Client: The target is a helix-turn-helix transcriptional regulator from Flavobacteriaceae: MKRNETNGLAKPLFYGRHSYLSRMFNILDSDDCSKGLMIAISLLDQKNFLYFNKAFRSFIGKKIDALTDQGWEYWYQSICSQEAPIVKNRIRNFFGAPYDRKPITLRYHLYDWGENLIYLRHEIILYKLGHTTMALNYFYDVSEKERLENCLHIKRERDIIDEENGKGLISSREKEVLQLVAEGHSSKQIADILFISNHTAISHRKHLIEKFKVKNTAQLIKKASKIMEL

The starting minibinder is: MRFDDDSPPRAIVGMYAVFVYLFLAALDDDDLLERIVDAMEEFDRETLYDIAFRVRERGEDLDPDEVLDLFFELVEEYRR

This is the structural model for those sequences.
């Protein structure tokens, strides 16, 4: 059972209590606290948000009414189409294992109300108080950091698509195959040693060649020696 | 540099969570709502951070009315 709300609380909670809400939010939304800190709060088991701070409302602009009405689903629709399903699944899985999880940090792109492409750092903390679990979402616009890193050609953390696909990392099985390749074993020998099919061993070797962006096994061995300290 | 410190201060987020919760717990009681807001207007931000931290520290397994009682107990403590 929720009351109506205004001034930063999600629309239906505190509607009609606007004088107290305005005073409380003026204190909470002090500009001194939040230099670019955008905050949105929800209850763990609800699709709608309870509260948006002033920085978040300014960021969302005219989209705030739709976000208030539709909740998390509208948020996911603002995310770039390649990233949106991954972000939604990560957040739903995080909410599905409640109460004892460490905070989750996500980085993804979305469009603000002015159609500018924004790179967000999004952290979610589960906060228990009074037998209620709240999901505290806070966001930073890190577009300028991304732009500077691109200009300086600095390797940055993997984006969420790369993390989901395991791109740029070598799996435990791939490390085993790589070690045996570096020791001079054939795909047949690798299959026998690892108790896998010859086709599987060939596939692993091919994927490693592709992943390291080399042309052949000799180049793979050279590169692998540096990584594996073989 | 400054980009290294793009993590948000968790005390601020915790303060938002506690006061939103207190407002929900007092939703139908204008006298309690006024007392909460009056207390928030009385203290500087560092004191509000401290109160919020202590409410969360001790309030996790309390009923909503007990969380409100805890909050007002702490307010009285900080008025000294």
């Amino acid at each position: 059972m929720k009351r109506n709300e205004t001034n930063g609380l999600a629309k239906p909670l505190f509607y009609g209590r606007h004088s107290y809400l305005s005073r409380m939010f003026n204190i909470l939304d002090s500009d001194d606290c939040s230099k670019g800190l955008m905050i949105a709060i929800s209850l763990l088991d609800q699709k709608n948000f309870l509260y948006f701070n002033k920085a978040f409302r300014s960021f969302i602009g005219k989209k705030i009414d739709a976000l208030t009405d539709q909740g998390w689903e509208y948020w996911y629709q603002s995310i770039c189409s390649q990233e949106a399903p991954i972000v939604k699944n990560r957040i739903r899985n995080f909410f599905g294992a409640p109460y004892d999880r460490k905070p989750i940090t996500l980085r993804y792109h979305l469009y603000d109300w002015g159609e500018n492409l924004i790179y967000l750092r999004h952290e979610i903390i589960l906060y228990k108080l009074g037998h209620t679990t709240m999901a505290l979402n806070y966001f930073y616009d890190v577009s300028e950091k991304e732009r500077l890193e691109n200009c300086l050609h600095i390797k940055r953390e993997r984006d969420i698509i790369d993390e989901e696909n395991g791109k740029g990392l070598i799996s435990s099985r791939e490390k085993e195959v790589l070690q045996l390749v570096a020791e001079g074993h054939s795909s047949k020998q690798i299959a026998d040693i690892l108790f896998i099919s010859n086709h599987t061993a060939i596939s692993h070797r091919k994927h490693l060649i592709e992943k390291f962006k080399v042309k052949n096994t000799a180049q793979l061995i050279k590169k692998a020696s540096k990584i594996m300290e073989l | 540099m400054r980009f290294d410190d793009d993590s948000p201060p968790r005390a601020i987020v915790g303060m938002y969570a506690v006061f939103v919760y207190l407002f929900l717990a007092a939703l139908d009681d204008d006298d309690l709502l006024e007392r909460i807001v009056d207390a928030m207007e009385e203290f500087d931000r560092e004191t509000l951070y401290d109160i919020a931290f202590r409410v969360r520290e001790r309030g996790e397994d309390l009923d909503p009315d007990e969380v409100l009682d805890l909050f007002f107990e702490l307010v009285e403590e900080y008025r000294r």

Consultant: The structures and binding effects here, however plausible, are computed rather than measured.

Client: The binder's Arg10, in helix 1, forms a salt bridge with target Glu123 and touches Pro103 and Ile125. Its loop residue Asp63 grazes target His131. How would you describe the impact of R10N+D63L on binding?

Consultant: Negligible, the predictions suggest, so the starting design remains the incumbent, the best so far. Asn10 loses the salt bridge and only brushes target Ile125 and Tyr127, while Leu63 still grazes His131. The contacts don't explain why that loss is tolerated.

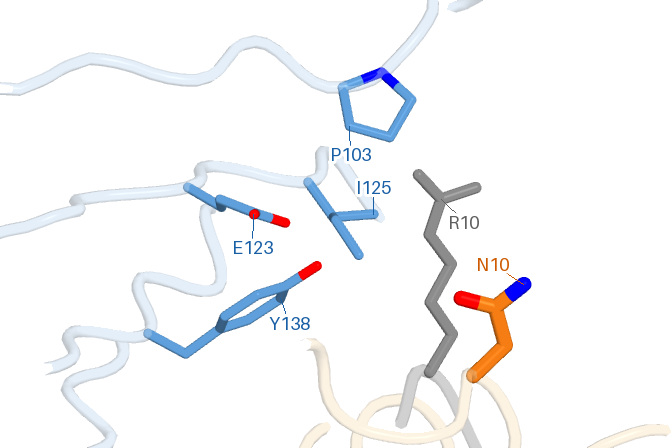
R10N beside target Pro103, Glu123 and Ile125, with the old side chain gray, the new one orange and target residues blue. Here and below, any dashes link polar atoms that lie close in one sampled model; the text goes by what most predictions agree on, which may be fewer bonds.

Client: Loop residue Asp6 skims target Arg121 and Tyr140, and Phe19 in helix 1 rests on target Leu28. Explain what D6Q+F19Y does.

Consultant: It leaves predicted binding about unchanged, and the incumbent stays. Gln6 skims Tyr140 and Tyr19 keeps the Leu28 contact, so the added hydroxyl seems to offer little.

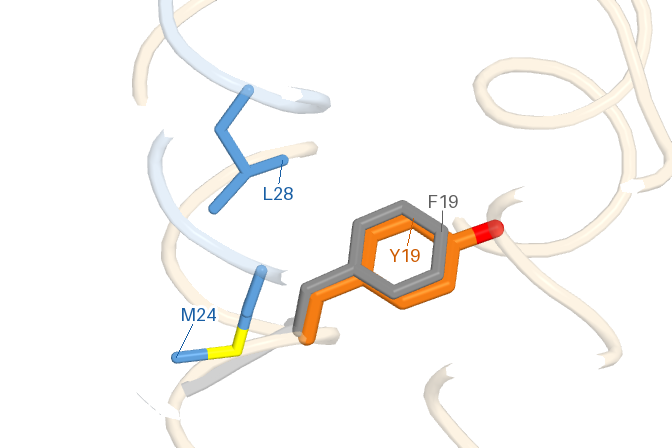
F19Y beside target Met24 and Leu28.

Client: Tyr16 in helix 1 lies against target Leu28, Ile39, Tyr51 and Asn53, hydrogen bonding to Asp29 and the Leu28 backbone. Assume Y16H is introduced. Is binding predicted to drop?

Consultant: No, it's predicted to rise, making this variant the incumbent. His16 gives up Asp29 and Asn53 but keeps the other packing and the backbone bond. A smaller ring that can still hydrogen bond may fit this partly polar pocket more comfortably.

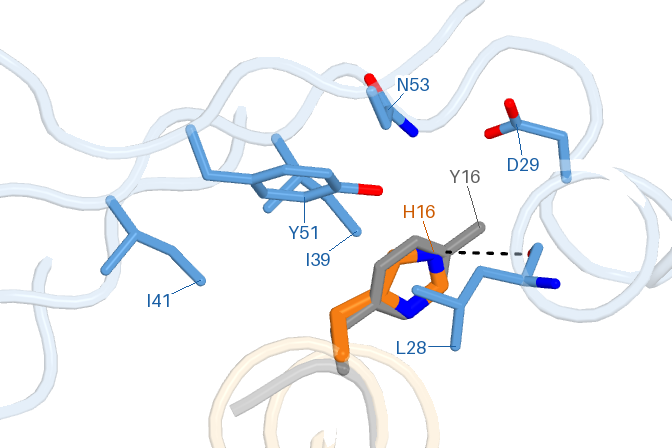
Y16H among target Leu28, Asp29, Ile39, Tyr51 and Asn53.

Client: His16 now occupies that pocket. Binder Arg2 has no steady contact, Asp6 grazes target Arg121, and Val55 in helix 3 grazes target Leu129. What is the impact of R2D+D6F+H16F+V55L?

Consultant: Strongly negative, as modelled, so the incumbent stands. Phe6 gains target Tyr140 and a backbone hydrogen bond to Arg121, while Asp2 and Leu55 make only glancing contacts. Phe16 retains the packing but cannot make histidine's hydrogen bond. That may contribute, as may binder Asp4 approaching the like-charged target Glu149, but no cause is isolated.

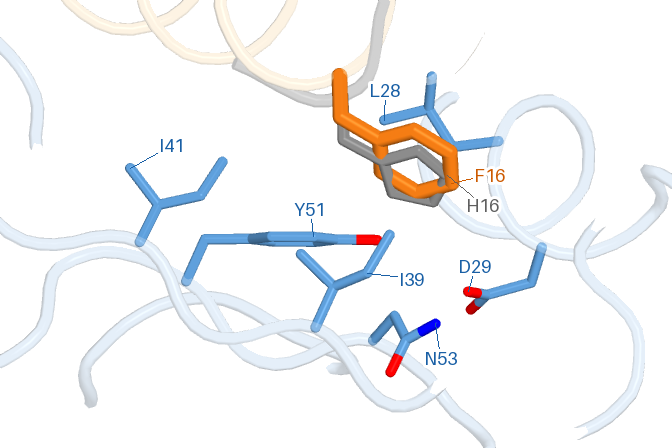
H16F among target Leu28, Ile39 and Tyr51.

Client: Besides His16 in its pocket, Ile12 in helix 1 touches target Cys33, Ser34 and Leu37. In the binder's loops, Ser7 is free, and Leu27 meets target Leu13, Phe14 and Arg17. Explain what S7D+I12V+H16P+L27M does.

Consultant: It impairs predicted binding and is set aside. Pro16 keeps only target Leu28, Val12 keeps only Cys33, and Met27 loses Phe14. Asp7 pairs with target Arg121 but sits near the acidic Glu123. Proline plausibly underfills the pocket and strains helix 1, though the other mutations may share the cost.

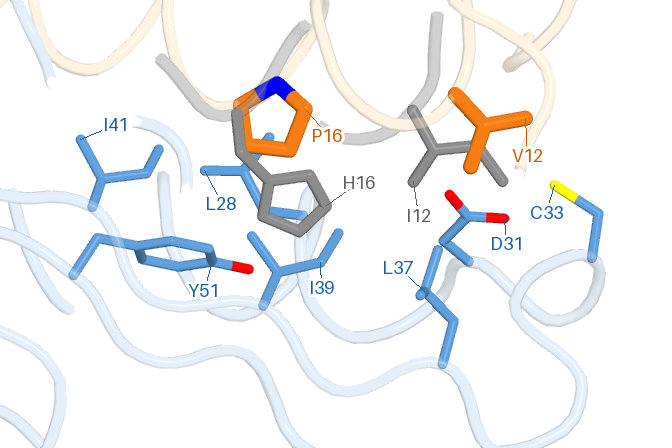
H16P+I12V near target Leu28, Cys33, Leu37, Ile39 and Tyr51.

Client: Arg45 in helix 3 pairs with target Asp31 and hydrogen bonds to the Ile27 backbone. Binder Asp63 still grazes target His131. With R45F+D63E, is binding predicted to drop?

Consultant: No, it's predicted to rise, and both mutations join the incumbent. Phe45 lies across target Ile27, Ser30 and Asp31, while the longer Glu63 hydrogen bonds to His131. Binder Glu60 also gains a salt bridge to target Arg101. Either the ring's surface coverage or the new polar contacts could be responsible.

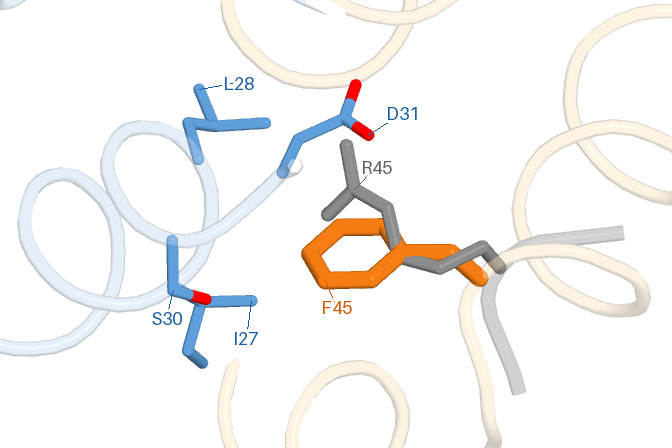
R45F beside target Ile27, Ser30 and Asp31.

Client: Ile12 touches target Cys33, Ser34 and Leu37, and Phe23 in helix 1 touches target Tyr20, Leu21 and Met24. Binder Leu27 now only grazes target Leu9 and Arg17, while Tyr49 in helix 3 hydrogen bonds to target Asp31. How would you describe the impact of I12T+F23G+L27E+Y49R?

Consultant: Positive, by prediction, so this becomes the incumbent. Thr12 keeps the same neighbors, Arg49 forms a salt bridge with Asp31, Gly23 hardly reaches the target, and Glu27 has no steady partner. Binder His16 gains a hydrogen bond to target Ser34, and binder Leu33 and Ile36 settle against Leu21 and Met24. Removing the bulky ring may let helix 2 move in, but the credit cannot be divided.

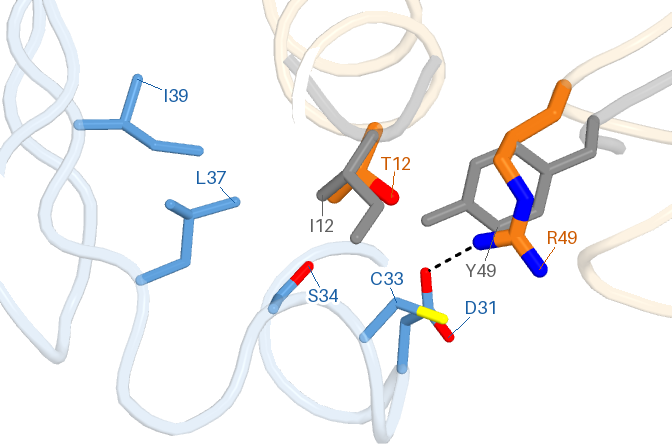
I12T+Y49R near target Asp31, Cys33, Ser34 and Leu37.

Client: Binder Asp4 is free, Phe19 rests on target Leu28, and Glu34 in helix 2 on target Tyr20. Loop residue Asp61 pairs with target Lys128. Explain what D4N+F19W+E34D+D61S does.

Consultant: It weakens predicted binding, so it is not kept. Asn4 stays free and Trp19 finds no additional partner. Asp34 gains a salt bridge to target Arg23, but Ser61 loses the one to Lys128, and binder His16 trades target Ser34 for Asp31. The losses may outweigh the gains.

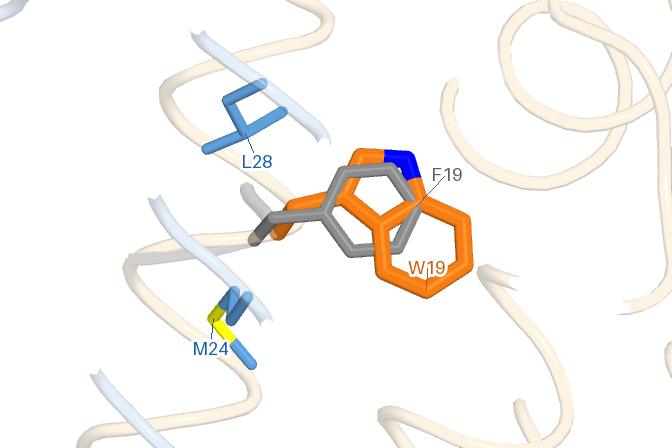
F19W beside target Met24 and Leu28.

Client: Binder Arg2 is unengaged, while Leu24 in helix 1 nestles against target Leu13, Phe14 and Leu50. Assume R2Y+L24F is introduced. Is binding predicted to drop?

Consultant: No, it's predicted to stay about level, leaving the incumbent in place. Tyr2 is unengaged too, and Phe24 only brushes Leu50. The contacts don't show why reduced packing costs so little.

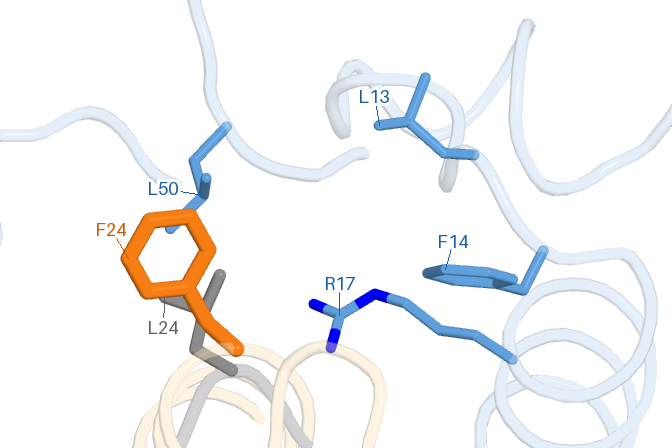
L24F near target Leu13, Phe14 and Leu50.

Client: Phe3, in the binder's opening loop, has no lasting target contact. What is the impact of F3G?

Consultant: Negligible, as computed, and the incumbent holds. Gly3 has no partner either, so the ring is probably dispensable.

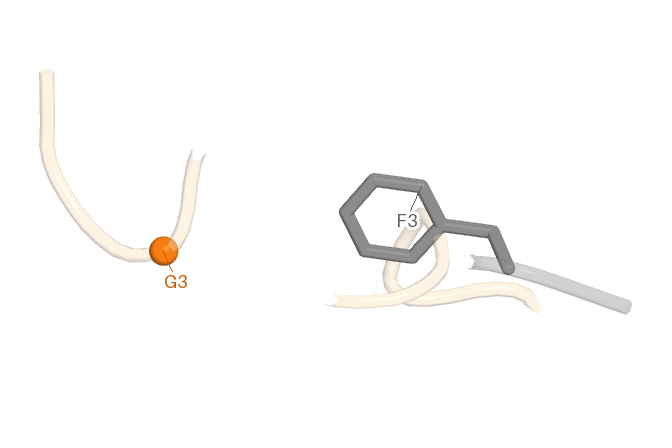
F3G, with the old binder laid onto the new pose and no target residue close enough to draw.

Client: Binder Glu34 touches target Tyr20, and Phe45 covers target Ile27, Ser30 and Asp31. Explain what E34F+F45K does.

Consultant: It impairs modelled binding, so neither mutation is kept. Phe34 still touches Tyr20. Lys45 touches Ile27 and Asp31 and hydrogen bonds to Ser30, while binder His16 loses its bond to target Ser34. A flexible, charged chain may suit this patch less than a ring, though Phe34 could also be costly.

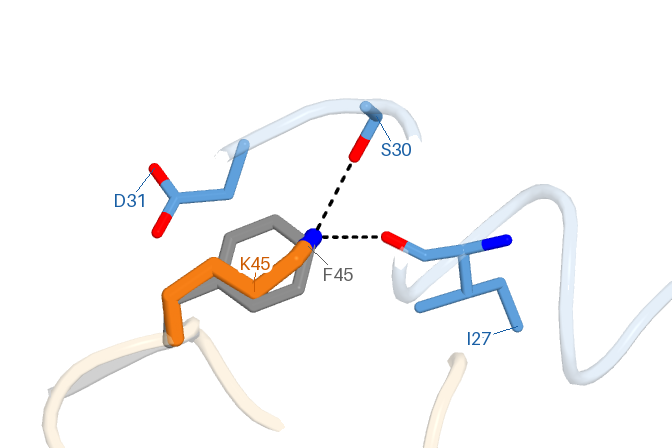
F45K beside target Ile27, Ser30 and Asp31, with the old binder laid onto the new pose.

Client: Phe45 covers that same patch, and His16 hydrogen bonds to target Ser34 and Tyr51. With H16Y+F45R, is binding predicted to drop?

Consultant: Yes, it's predicted to drop sharply, and the incumbent stays. Tyr16 recovers its starting contacts and Arg45 bonds to the backbone of target Ile27 and Leu28, but binder Arg49 loses its salt bridge to target Asp31. Together with the earlier variants, this suggests that fit at these positions matters more than simply offering hydrogen bonds.

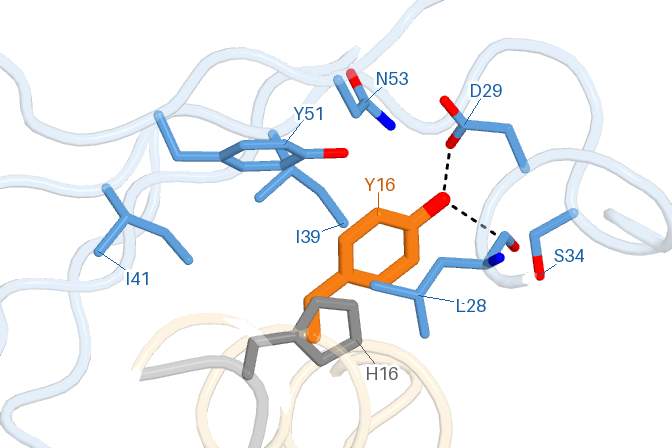
H16Y among target Leu28, Asp29, Ser34, Ile39 and Tyr51.

Client: Val20 in helix 1 touches target Leu50 and Tyr51, and Leu33 in helix 2 touches target Tyr20 and Leu21. How would you describe the impact of V20F+L33Y?

Consultant: Negative, by prediction, so the variant is dropped. Binder Phe20 additionally reaches target Leu21, Phe25, Ile41 and Met134, and Tyr33 hydrogen bonds to the target's Tyr20 backbone. However, the binder shifts, and its Arg10 loses target Pro103, Glu123 and Ile125. The larger rings may gain local contact at the expense of overall fit.

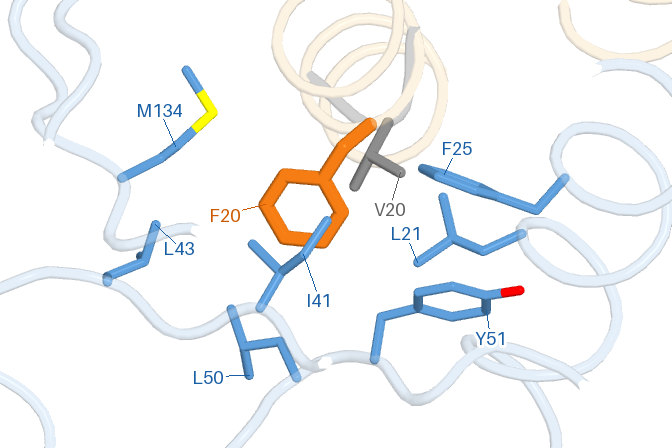
V20F among target Leu21, Phe25, Ile41, Leu50, Tyr51 and Met134.

Client: Binder Arg10 pairs with target Glu123. In helix 2, Ile36 touches target Met24, Val37 touches target Tyr20, Arg23 and Met24, and Glu41 pairs with Arg23. Explain what R10V+I36F+V37W+E41F does.

Consultant: It greatly impairs predicted binding, and the incumbent remains. Val10 touches only target Tyr138, Phe36 stays on Met24, Trp37 exchanges target Tyr20 for Ile27, and Phe41 has no steady partner. The salt bridges are gone. Since losing Arg10 is tolerated in another variant, crowding along helix 2 or losing Glu41 seems the likelier cause.

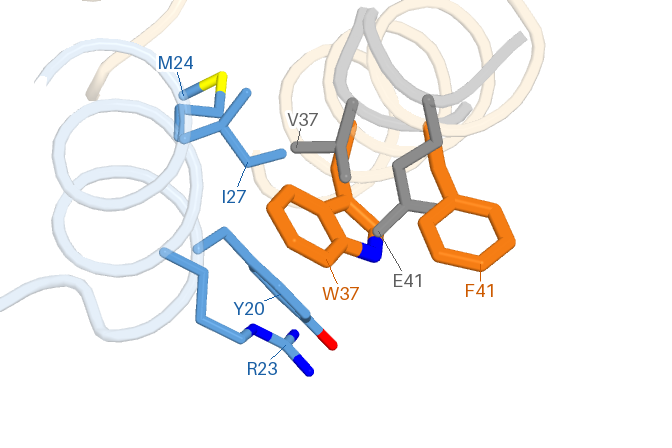
V37W+E41F near target Tyr20, Arg23, Met24 and Ile27.

Client: Binder Phe3 is free, Arg10 pairs with target Glu123, His16 bonds to target Ser34 and Tyr51, and Leu24 touches target Leu13, Phe14 and Leu50. With F3Y+R10V+H16W+L24I, is binding predicted to drop?

Consultant: Yes, a drop is predicted, so nothing carries forward. Tyr3 and Val10 make no steady contact, and Ile24 loses Phe14. Trp16 occupies the pocket without histidine's hydrogen bonds, consistent with a preference for a small polar ring, although its effect is not isolated.

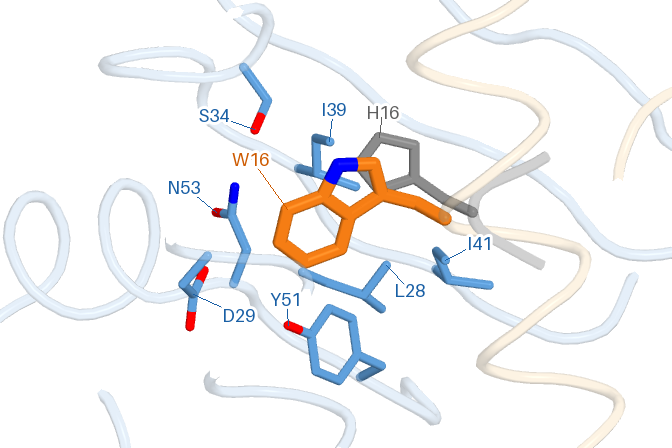
H16W among target Leu28, Asp29, Ser34, Ile39 and Tyr51.

Client: Binder Arg2 still has no regular partner. What is the impact of R2F?

Consultant: Negligible, as modelled, so the incumbent is retained. Phe2 finds no partner either, which probably explains the indifference.

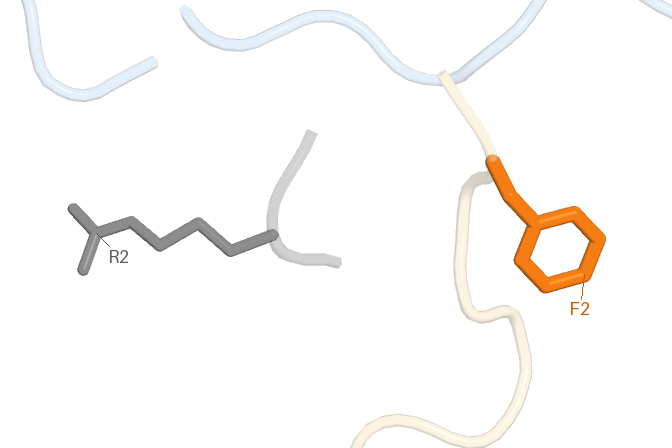
R2F, with the old binder laid onto the new pose and no target residue near enough to show.

Client: Binder Phe3 is free, while loop residue Glu60 rests on target Lys128 and makes backbone-to-backbone hydrogen bonds with Gly130 and His131. Explain what F3H+E60Q does.

Consultant: It leaves predicted binding essentially unchanged, and the incumbent stays. His3 is free and Gln60 preserves those contacts, presumably because backbone bonds need no side-chain charge.

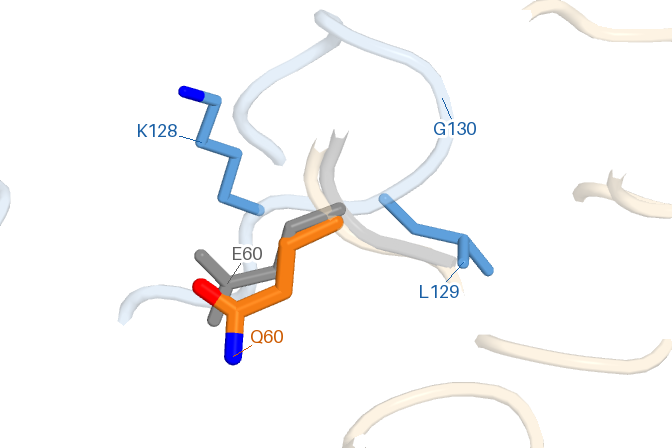
E60Q beside target Lys128, Leu129 and Gly130.

Client: Which design comes out best overall?

Consultant: The incumbent carrying I12T+Y16H+F23G+L27E+R45F+Y49R+D63E, which is predicted to bind far better than the start and has a confidently modelled interface: MRFDDDSPPRATVGMHAVFVYLGLAAEDDDDLLERIVDAMEEFDFETLRDIAFRVRERGEDLEPDEVLDLFFELVEEYRR

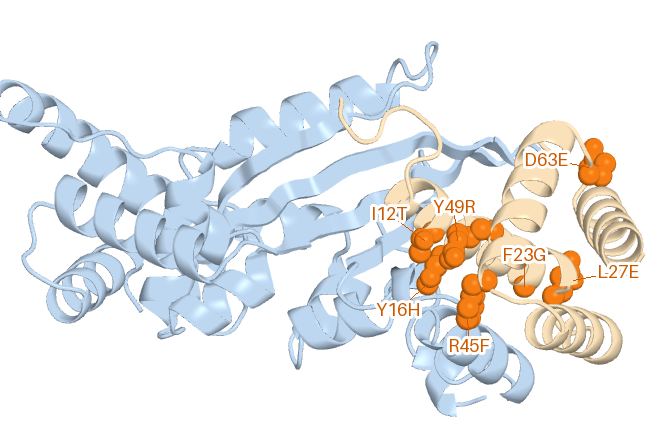
The final complex, with the target pale blue, the binder pale orange and side chains that differ from the start as orange spheres.

Client: What does this target want from a binder?

Consultant: The predictions favor a largely hydrophobic helix 1 with a compact, hydrogen-bonding histidine at position 16, facing target Leu28, Ser34, Ile39 and Tyr51. That is the only gain traced to a single mutation. Around it, binder Val13, Ala17, Val20 and Tyr21 supply nonpolar packing. In helix 2, moderately sized Leu33, Ile36, Val37 and Met40 cover the target's surface from Tyr20 to Leu28, with binder Glu41 pairing with Arg23.

From combined mutations, they also favor a ring at binder position 45, arginine at 49 opposite target Asp31, and a loop that holds target Gly130 and His131 through its backbone, with Asp61 pairing with target Lys128. Binder positions 2 and 3 appear to matter little. The predictions argue against larger rings or proline at 16, long positive side chains at 45, and added bulk at 20 or along helix 2, even where it creates new contacts.